# Fitting a minibinder to an Asp23/Gls24 family protein

How can a small protein satisfy an exposed strand edge, whose backbone needs hydrogen-bond partners, while also covering the mixed polar and nonpolar surface beside it? This site poses that problem on an Asp23/Gls24 family envelope stress response protein from Bacillota.

Target sequence: MTTKIDNEYGSILISDNIVRTIASETAMTCYGIVGLAYKNLSDGFLMLLNKDNMSKGVKVYTKNNKIIIDLTVVLEYGTKIAVVCQNIIDTVKYSVENKTGLEVECVNVLVQDMRINEGK

Starting binder sequence: DNYTLIILIAKKRSNLEKFAEKHGKPVLNWLRSKGMRVAVRREFDEKKGEWHFTIRKIDEGEDDN

Predicted starting complex, target first:
């Protein structure tokens, strides 16, 4: 899929994979994230994504020459959800705008699950 | 196309270069910082009367011409 922005001067087409990769890599740097997630529509199971497929937890679409980014995440149990999500929103918005020059209208974070970090 | 990453399109060359500065170069710099091999092209499409700026991924068997 391709993000397309049109204006009176021309057109900008950027691969969704670029935006999704920037967003997913940035989100994974945020404190409190266990990982990005994907719900398999065929069987409905939630899959925690790894480095090779974590962009699948990101959806990108266009509205009014701006982009909207939807993230599906799993957070660490015991974190303050609102604080963690706001940091993800702010950090991802900044990173995508800085690296692509595109305007981000909003970043939506779906917290699909909370998991215990089993590291000691 | 999995290999075409960015296409910037403008009728005037000057507008294309503004798009390239704002949207092309930042993405190019980011892609190269990740070690990705990419080719950059500027072309005039005679049929549509438009300038194109394209960033395309170079696979292991390709050169950047």
């Amino acid at each position: 899929m391709t993000t397309k922005i049109d204006n009176e001067y021309g057109s900008i087409l950027i691969s969704d994979n670029i935006v999704r990769t920037i967003a997913s890599e940035t989100a994974m740097t945020c404190y409190g994230i266990v990982g990005l997630a994907y719900k398999n529509l065929s069987d409905g199971f939630l899959m925690l994504l790894n480095k090779d497929n974590m962009s699948k937890g990101v959806k990108v679409y266009t509205k009014n020459n701006k982009i909207i980014i939807d993230l599906t995440v799993v957070l660490e149990y015991g974190t303050k959800i609102a604080v963690v999500c706001q940091n993800i929103i702010d950090t991802v918005k900044y990173s995508v705008e800085n690296k692509t020059g595109l305007e981000v209208e909003c970043v939506n974070v779906l917290v699909q699950d909370m998991r215990i970090n089993e590291g000691k | 196309d999995n290999y075409t990453l960015i296409i910037l399109i403008a009728k005037k060359r000057s507008n294309l270069e503004k798009f390239a500065e704002k949207h092309g170069k930042p993405v190019l710099n980011w892609l190269r910082s990740k070690g990705m091999r990419v080719a950059v092209r500027r072309e005039f499409d005679e049929k549509k009367g438009e300038w194109h700026f394209t960033i395309r991924k170079i696979d292991e068997g390709e050169d950047d011409n």

The 65-residue binder meets the target with its first strand and first helix. All structures and binding changes here are computed predictions, not measurements. Each mutant is compared with the parent, the best design so far. Residues belong to the binder unless labelled as the target's.

## 1. V27T

Problem: Helix residue V27 rests against target T100 and shares a backbone hydrogen bond with target K99. What does threonine do here?

Solution: It is predicted to strengthen binding greatly, and this mutant becomes the parent. T27 keeps the backbone bond, touches target I18 and hydrogen-bonds through its hydroxyl to the backbone of target K99, while H23 reaches target L102. The gain may reflect this overall fit more than any single bond.

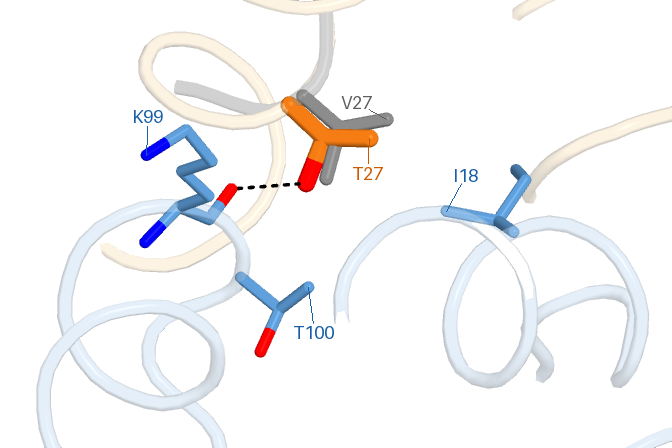
V27T is shown with the old side chain gray, the new one orange and target I18, K99 and T100 blue. Throughout, dashed lines are the polar contacts of just the one model drawn; only those that persist from model to model count as bonds in the text.

## 2. I6L

Problem: Strand residue I6 lies against target I14. How does its isomer leucine compare?

Solution: Leucine comes out ahead in the prediction and is carried forward. It still meets target I14, while target I18 exchanges contact with T27 for W30. Moving the branch away from the backbone may ease nonpolar packing.

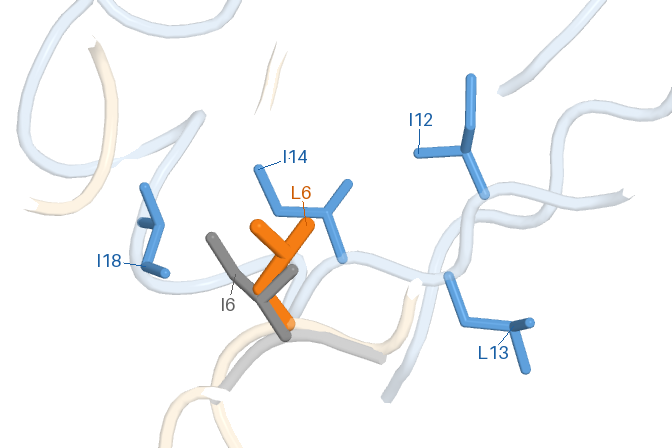
I6L is shown with target I12, L13, I14 and I18.

## 3. I9W

Problem: Strand residue I9 pairs with the backbone of target S11 and packs against target S11 and L13. What follows from tryptophan?

Solution: The calculation strongly disfavors it, so I9 stays. No reliable bound arrangement emerges, leaving crowding by the large indole as only a guess.

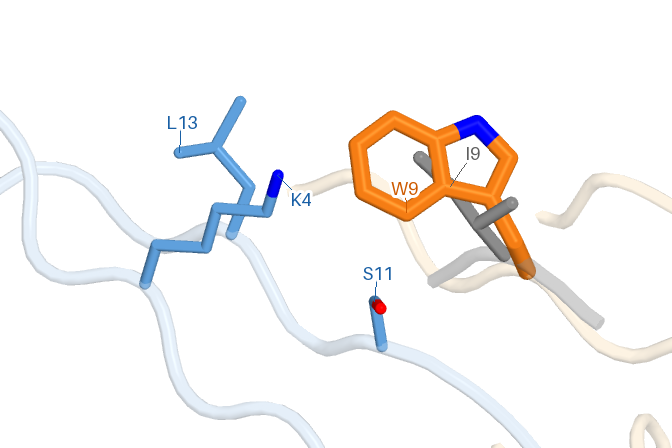
I9W is shown with target K4, S11 and L13.

## 4. K11L+F19I

Problem: Loop residue K11 grazes target Y9, and helix residue F19 covers target N7, Y9, G10, S11 and I12. How do these aliphatic replacements fare?

Solution: The predicted effect is strongly negative, and the parent stands. The binder sits differently, with I19 against target I5 and Y9 and L11 lacking a stable partner. Neither replacement can be blamed alone.

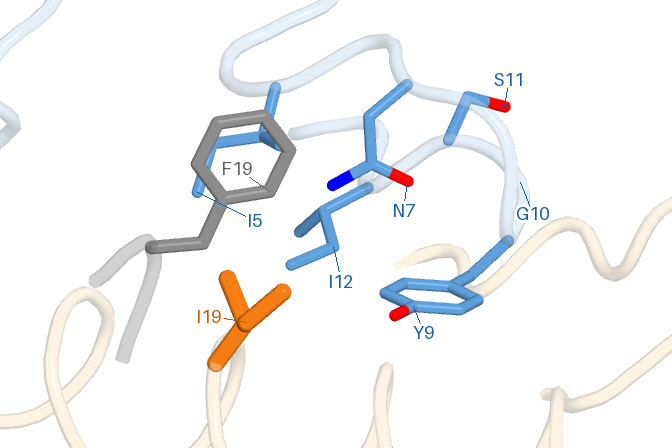
F19I is shown with target I5, N7, Y9 and I12.

## 5. K34Q

Problem: Helix residue K34 forms a salt bridge with target E25. What happens without its charge?

Solution: The replacement is predicted to be neutral and is not kept. Q34 hardly reaches target E25, and the T27 hydroxyl loses its bond to target K99. The salt bridge seems to add little, perhaps because water competes for both charges.

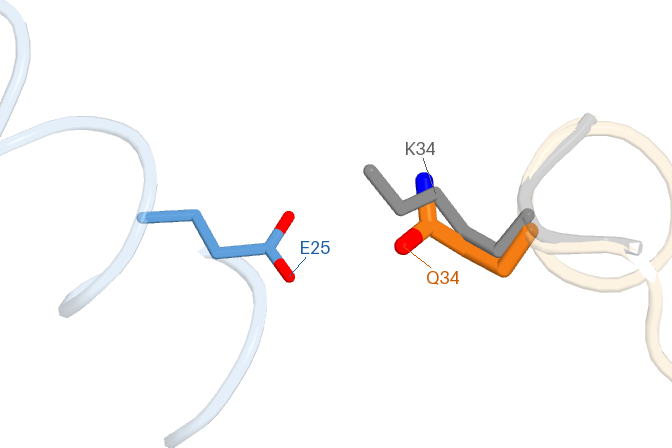
K34Q is shown with target E25.

## 6. H23T

Problem: Helix residue H23 contacts target I12, G101 and L102 and hydrogen-bonds to the backbone of target T100. How does threonine compare?

Solution: It comes out behind in the prediction, so H23 stays. T23 bonds to and touches target T100 but gives up histidine's other contacts. F19 also loses target S11, and T27 its hydroxyl bond. Threonine is probably too short to cover this patch.

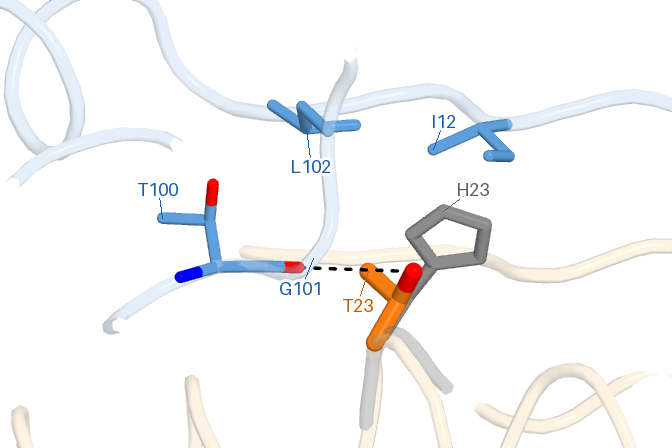
H23T is shown with target I12, T100, G101 and L102.

## 7. L5K+H23T

Problem: Strand residue L5 pairs with the backbone of target S15 and touches target I18. What does lysine do here when H23, beside target I12, also becomes threonine?

Solution: The pair is predicted to weaken binding greatly and is dropped. T23 behaves as before, while K5 keeps the pairing but leaves target I18, and Y3 and T4 gain contacts. Since the loss exceeds that of H23T alone, position 5 probably benefits from a nonpolar side chain.

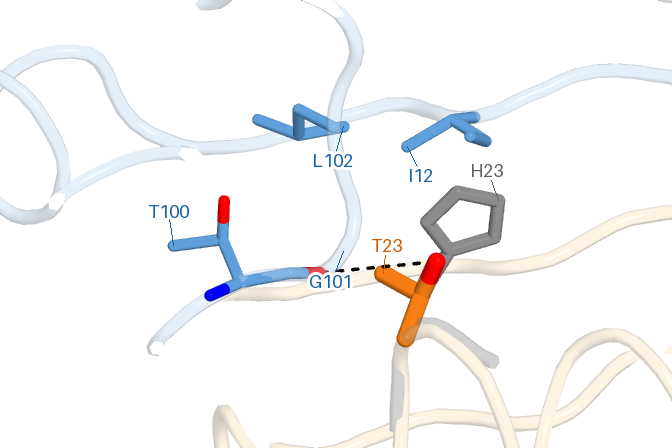
The H23T replacement of this pair is shown with target I12, T100, G101 and L102.

## 8. L8F

Problem: Strand residue L8 sits against target I12. What does an aromatic ring change?

Solution: It is predicted to be highly deleterious, and L8 remains. F8 still meets target I12, but F19 loses target S11 and L31 loses target I18. The bulkier ring may displace the binder's helix.

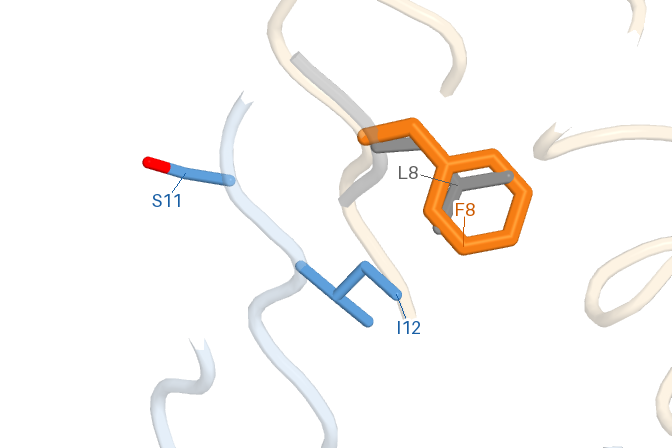
L8F is shown with target S11 and I12.

## 9. F19Y

Problem: F19 lies across target N7, Y9, G10, S11 and I12. What is the effect of adding a hydroxyl?

Solution: The mutant falls far behind in the prediction and is set aside. Y19 hydrogen-bonds to target N7 but leaves target I12, and H23 loses target I12 and L102. Accommodating the hydroxyl apparently costs nonpolar packing.

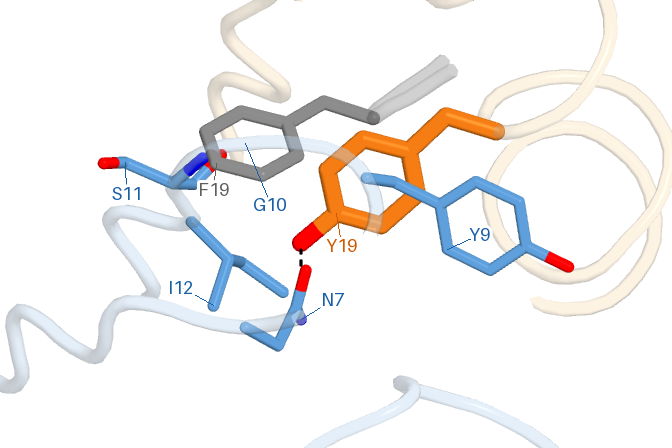
F19Y is shown with target N7, Y9, G10, S11 and I12.

## 10. H23I

Problem: H23 both packs against target I12, G101 and L102 and bonds to target T100. How does nonpolar isoleucine fare?

Solution: The prediction is essentially unchanged, and the parent stands. I23 preserves the packing without the hydrogen bond. Set beside H23T, this suggests that coverage matters more than the bond.

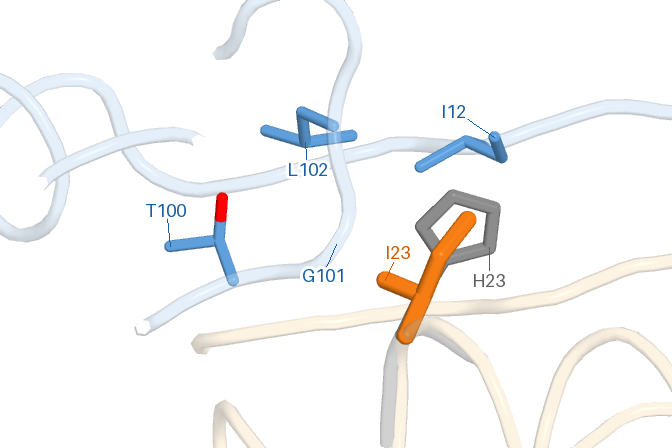
H23I is shown with target I12, T100, G101 and L102.

## 11. I7V

Problem: Strand residue I7 touches target L13 and pairs with its backbone. What if the side chain loses a carbon?

Solution: The calculation has no clear preference, so I7 stays. Valine makes the same contacts, suggesting that the extra carbon contributes little.

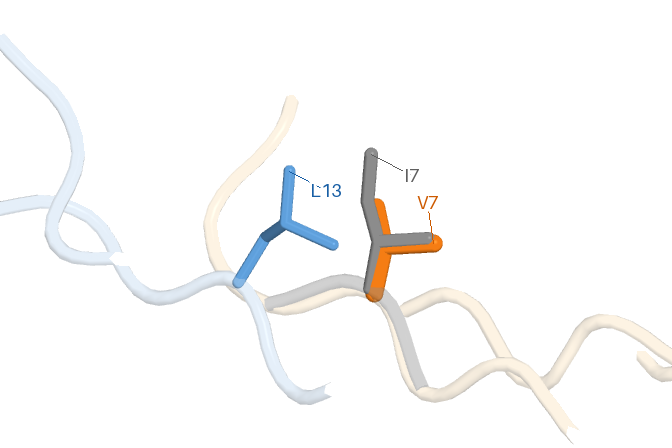
I7V is shown with target L13.

## 12. L6I+H23L

Problem: L6 meets target I14, while H23 meets target I12, T100, G101 and L102. What do these replacements do together?

Solution: They are strongly disfavored by the calculation and are not kept. I6 retains target I14, but L23 touches only target G101, and W30 and L31 lose target I18. Undoing I6L probably contributes, though the share due to H23L is not isolated.

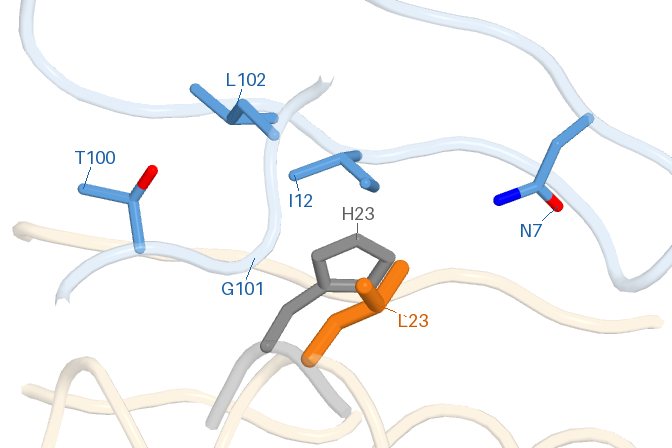
H23L is shown with target N7, I12, T100, G101 and L102.

## 13. F19L+T27V

Problem: F19 spans the target's turn from N7 to I12, and T27 bonds to the backbone of target K99. How does leucine fare alongside a return to valine?

Solution: The predicted effect is positive, making this mutant the parent. L19 covers target Y9, G10 and I12, and K18 reaches target Y9. V27 keeps the backbone bond and touches target T100. Because threonine was favored earlier, leucine may supply the gain, but it is never tested alone.

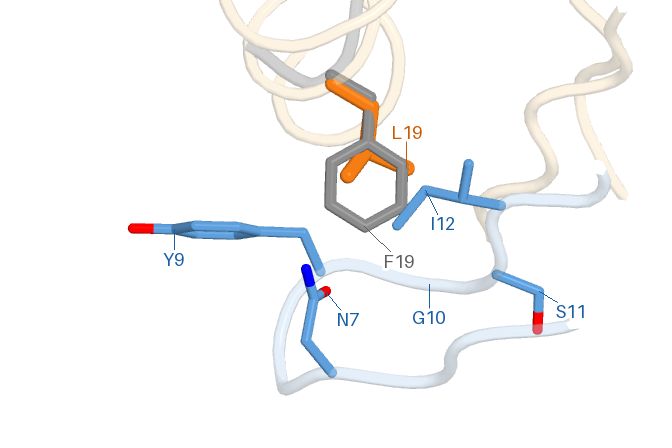
F19L is shown with target N7, Y9, G10, S11 and I12.

## 14. K22Y

Problem: Helix residue K22 only brushes target T100 and G101. What does tyrosine change?

Solution: Predicted binding stays about level, and K22 is retained. Y22 lies against target Y9, a contact that may be too peripheral to matter.

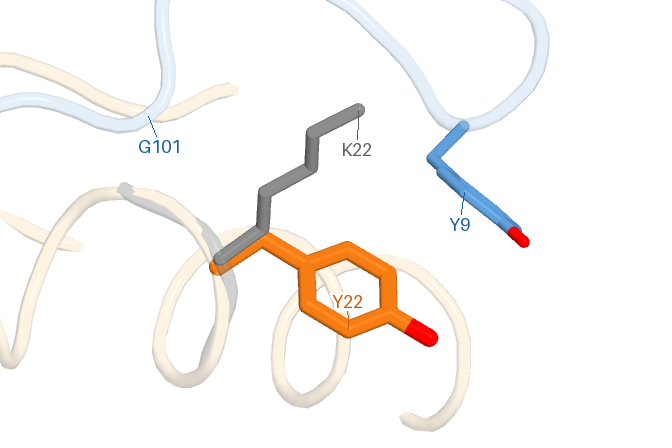
K22Y is shown with target Y9 and G101.

## 15. L6I+L19Y

Problem: L6 touches target I14, and L19 touches target Y9, G10 and I12. How do isoleucine and tyrosine compare?

Solution: The pair comes out far behind in the prediction, so both leucines stay. I6 keeps target I14, while Y19 bonds to target N7 and, like K18, loses target Y9. Both residues were disfavored in earlier comparisons, so both may contribute.

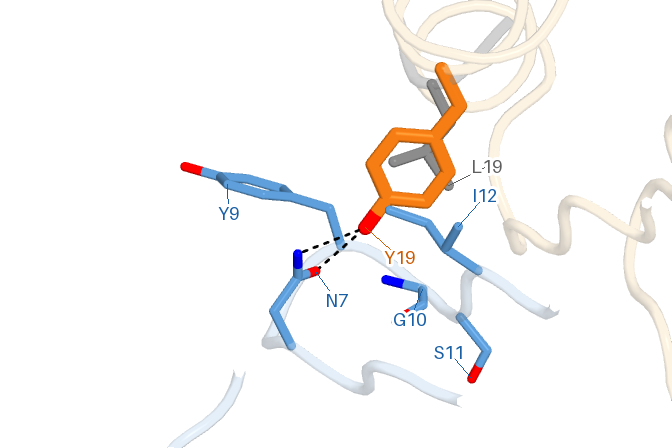
L19Y is shown with target N7, Y9, G10 and I12.

## 16. N15F+L31F

Problem: On the helix, N15 contacts target Y9 and L31 contacts target I18. What happens with phenylalanine at both?

Solution: Binding is predicted to weaken, and the parent stands. Each ring keeps its predecessor's partner, but W30 loses target I18. Crowding there is plausible, although the replacements cannot be separated.

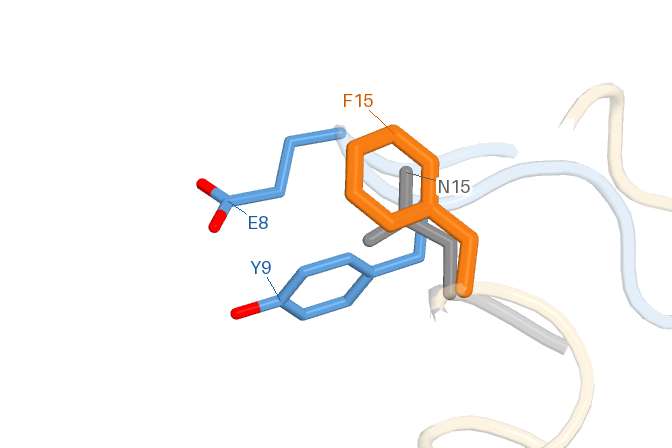
N15F is shown with target E8 and Y9.

## 17. W30Y

Problem: Helix residue W30 spreads over target I18, T21, I22 and K99. How does a smaller aromatic fare?

Solution: The predicted effect is negligible, so W30 remains. Y30 keeps target I22 and K99 and hydrogen-bonds to target E25, which may offset the lost packing.

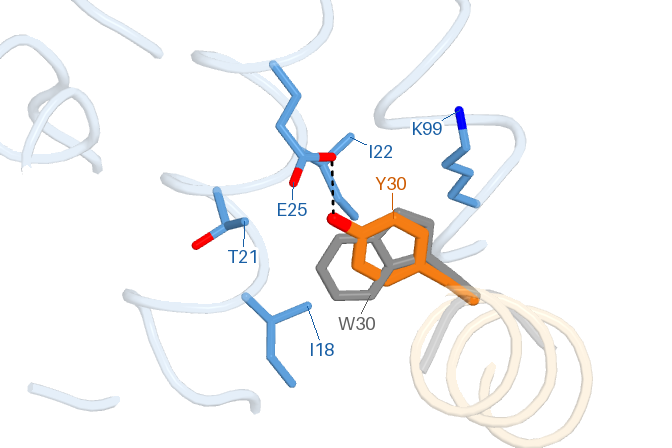
W30Y is shown with target I18, T21, I22, E25 and K99.

## 18. I7T+K34Q

Problem: I7 pairs with the backbone of target L13, and K34 bridges to target E25. What do uncharged polar replacements do?

Solution: Together they are predicted to be neutral, and neither is adopted. T7 maintains the pairing, while Q34 scarcely meets target E25. Position 7 seems to act mainly through its backbone.

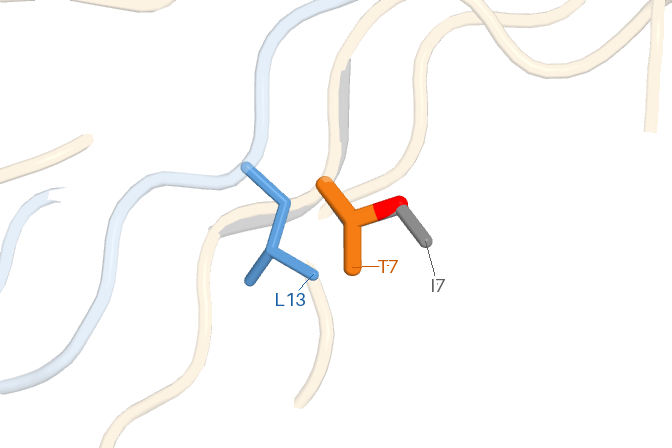
I7T is shown with target L13.

## 19. H23Y

Problem: H23 still covers target I12, G101 and L102 and bonds to target T100. What does a larger ring do?

Solution: The mutant roughly ties in the prediction, so H23 stays. Y23 keeps the packing and bonds to target N7 instead, while L5 loses target I18. Preserved coverage again seems the likeliest explanation.

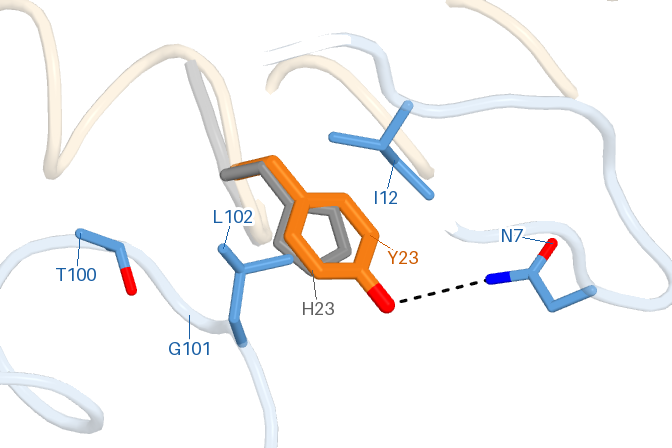
H23Y is shown with target N7, I12, T100, G101 and L102.

## What the target wants

The best design is mutant 13, which differs from the start by I6L+F19L and comes out far ahead of it in the prediction.

Final binder sequence: DNYTLLILIAKKRSNLEKLAEKHGKPVLNWLRSKGMRVAVRREFDEKKGEWHFTIRKIDEGEDDN

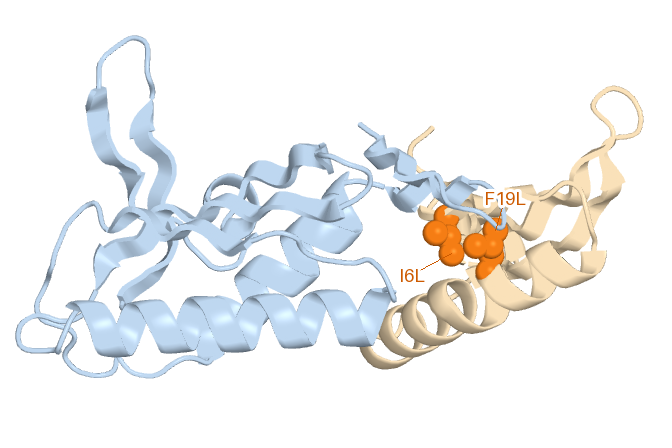
The final complex is shown with the target pale blue, the binder pale orange and the side chains that differ from the start as orange spheres.

The predictions favor a strand whose positions 5, 7 and 9 pair with the backbone of target S15, L13 and S11. Its preferred side chains are aliphatic: leucines at 5, 6 and 8 against target I18, I14 and I12, and isoleucine at 9. Position 7 also tolerates valine or threonine.

On the helix, they favor leucine at 19, tested together with valine at 27, over target Y9, G10 and I12. Position 23 should cover target I12, G101 and L102, as histidine, isoleucine and tyrosine do. Either tryptophan or tyrosine serves at 30, and the charge at 34 appears optional.

The calculations argue against phenylalanine at 8, tryptophan at 9, tyrosine at 19, threonine at 23 and probably lysine at 5. At 19 and 23 especially, a hydrogen bond is not predicted to make up for lost nonpolar packing.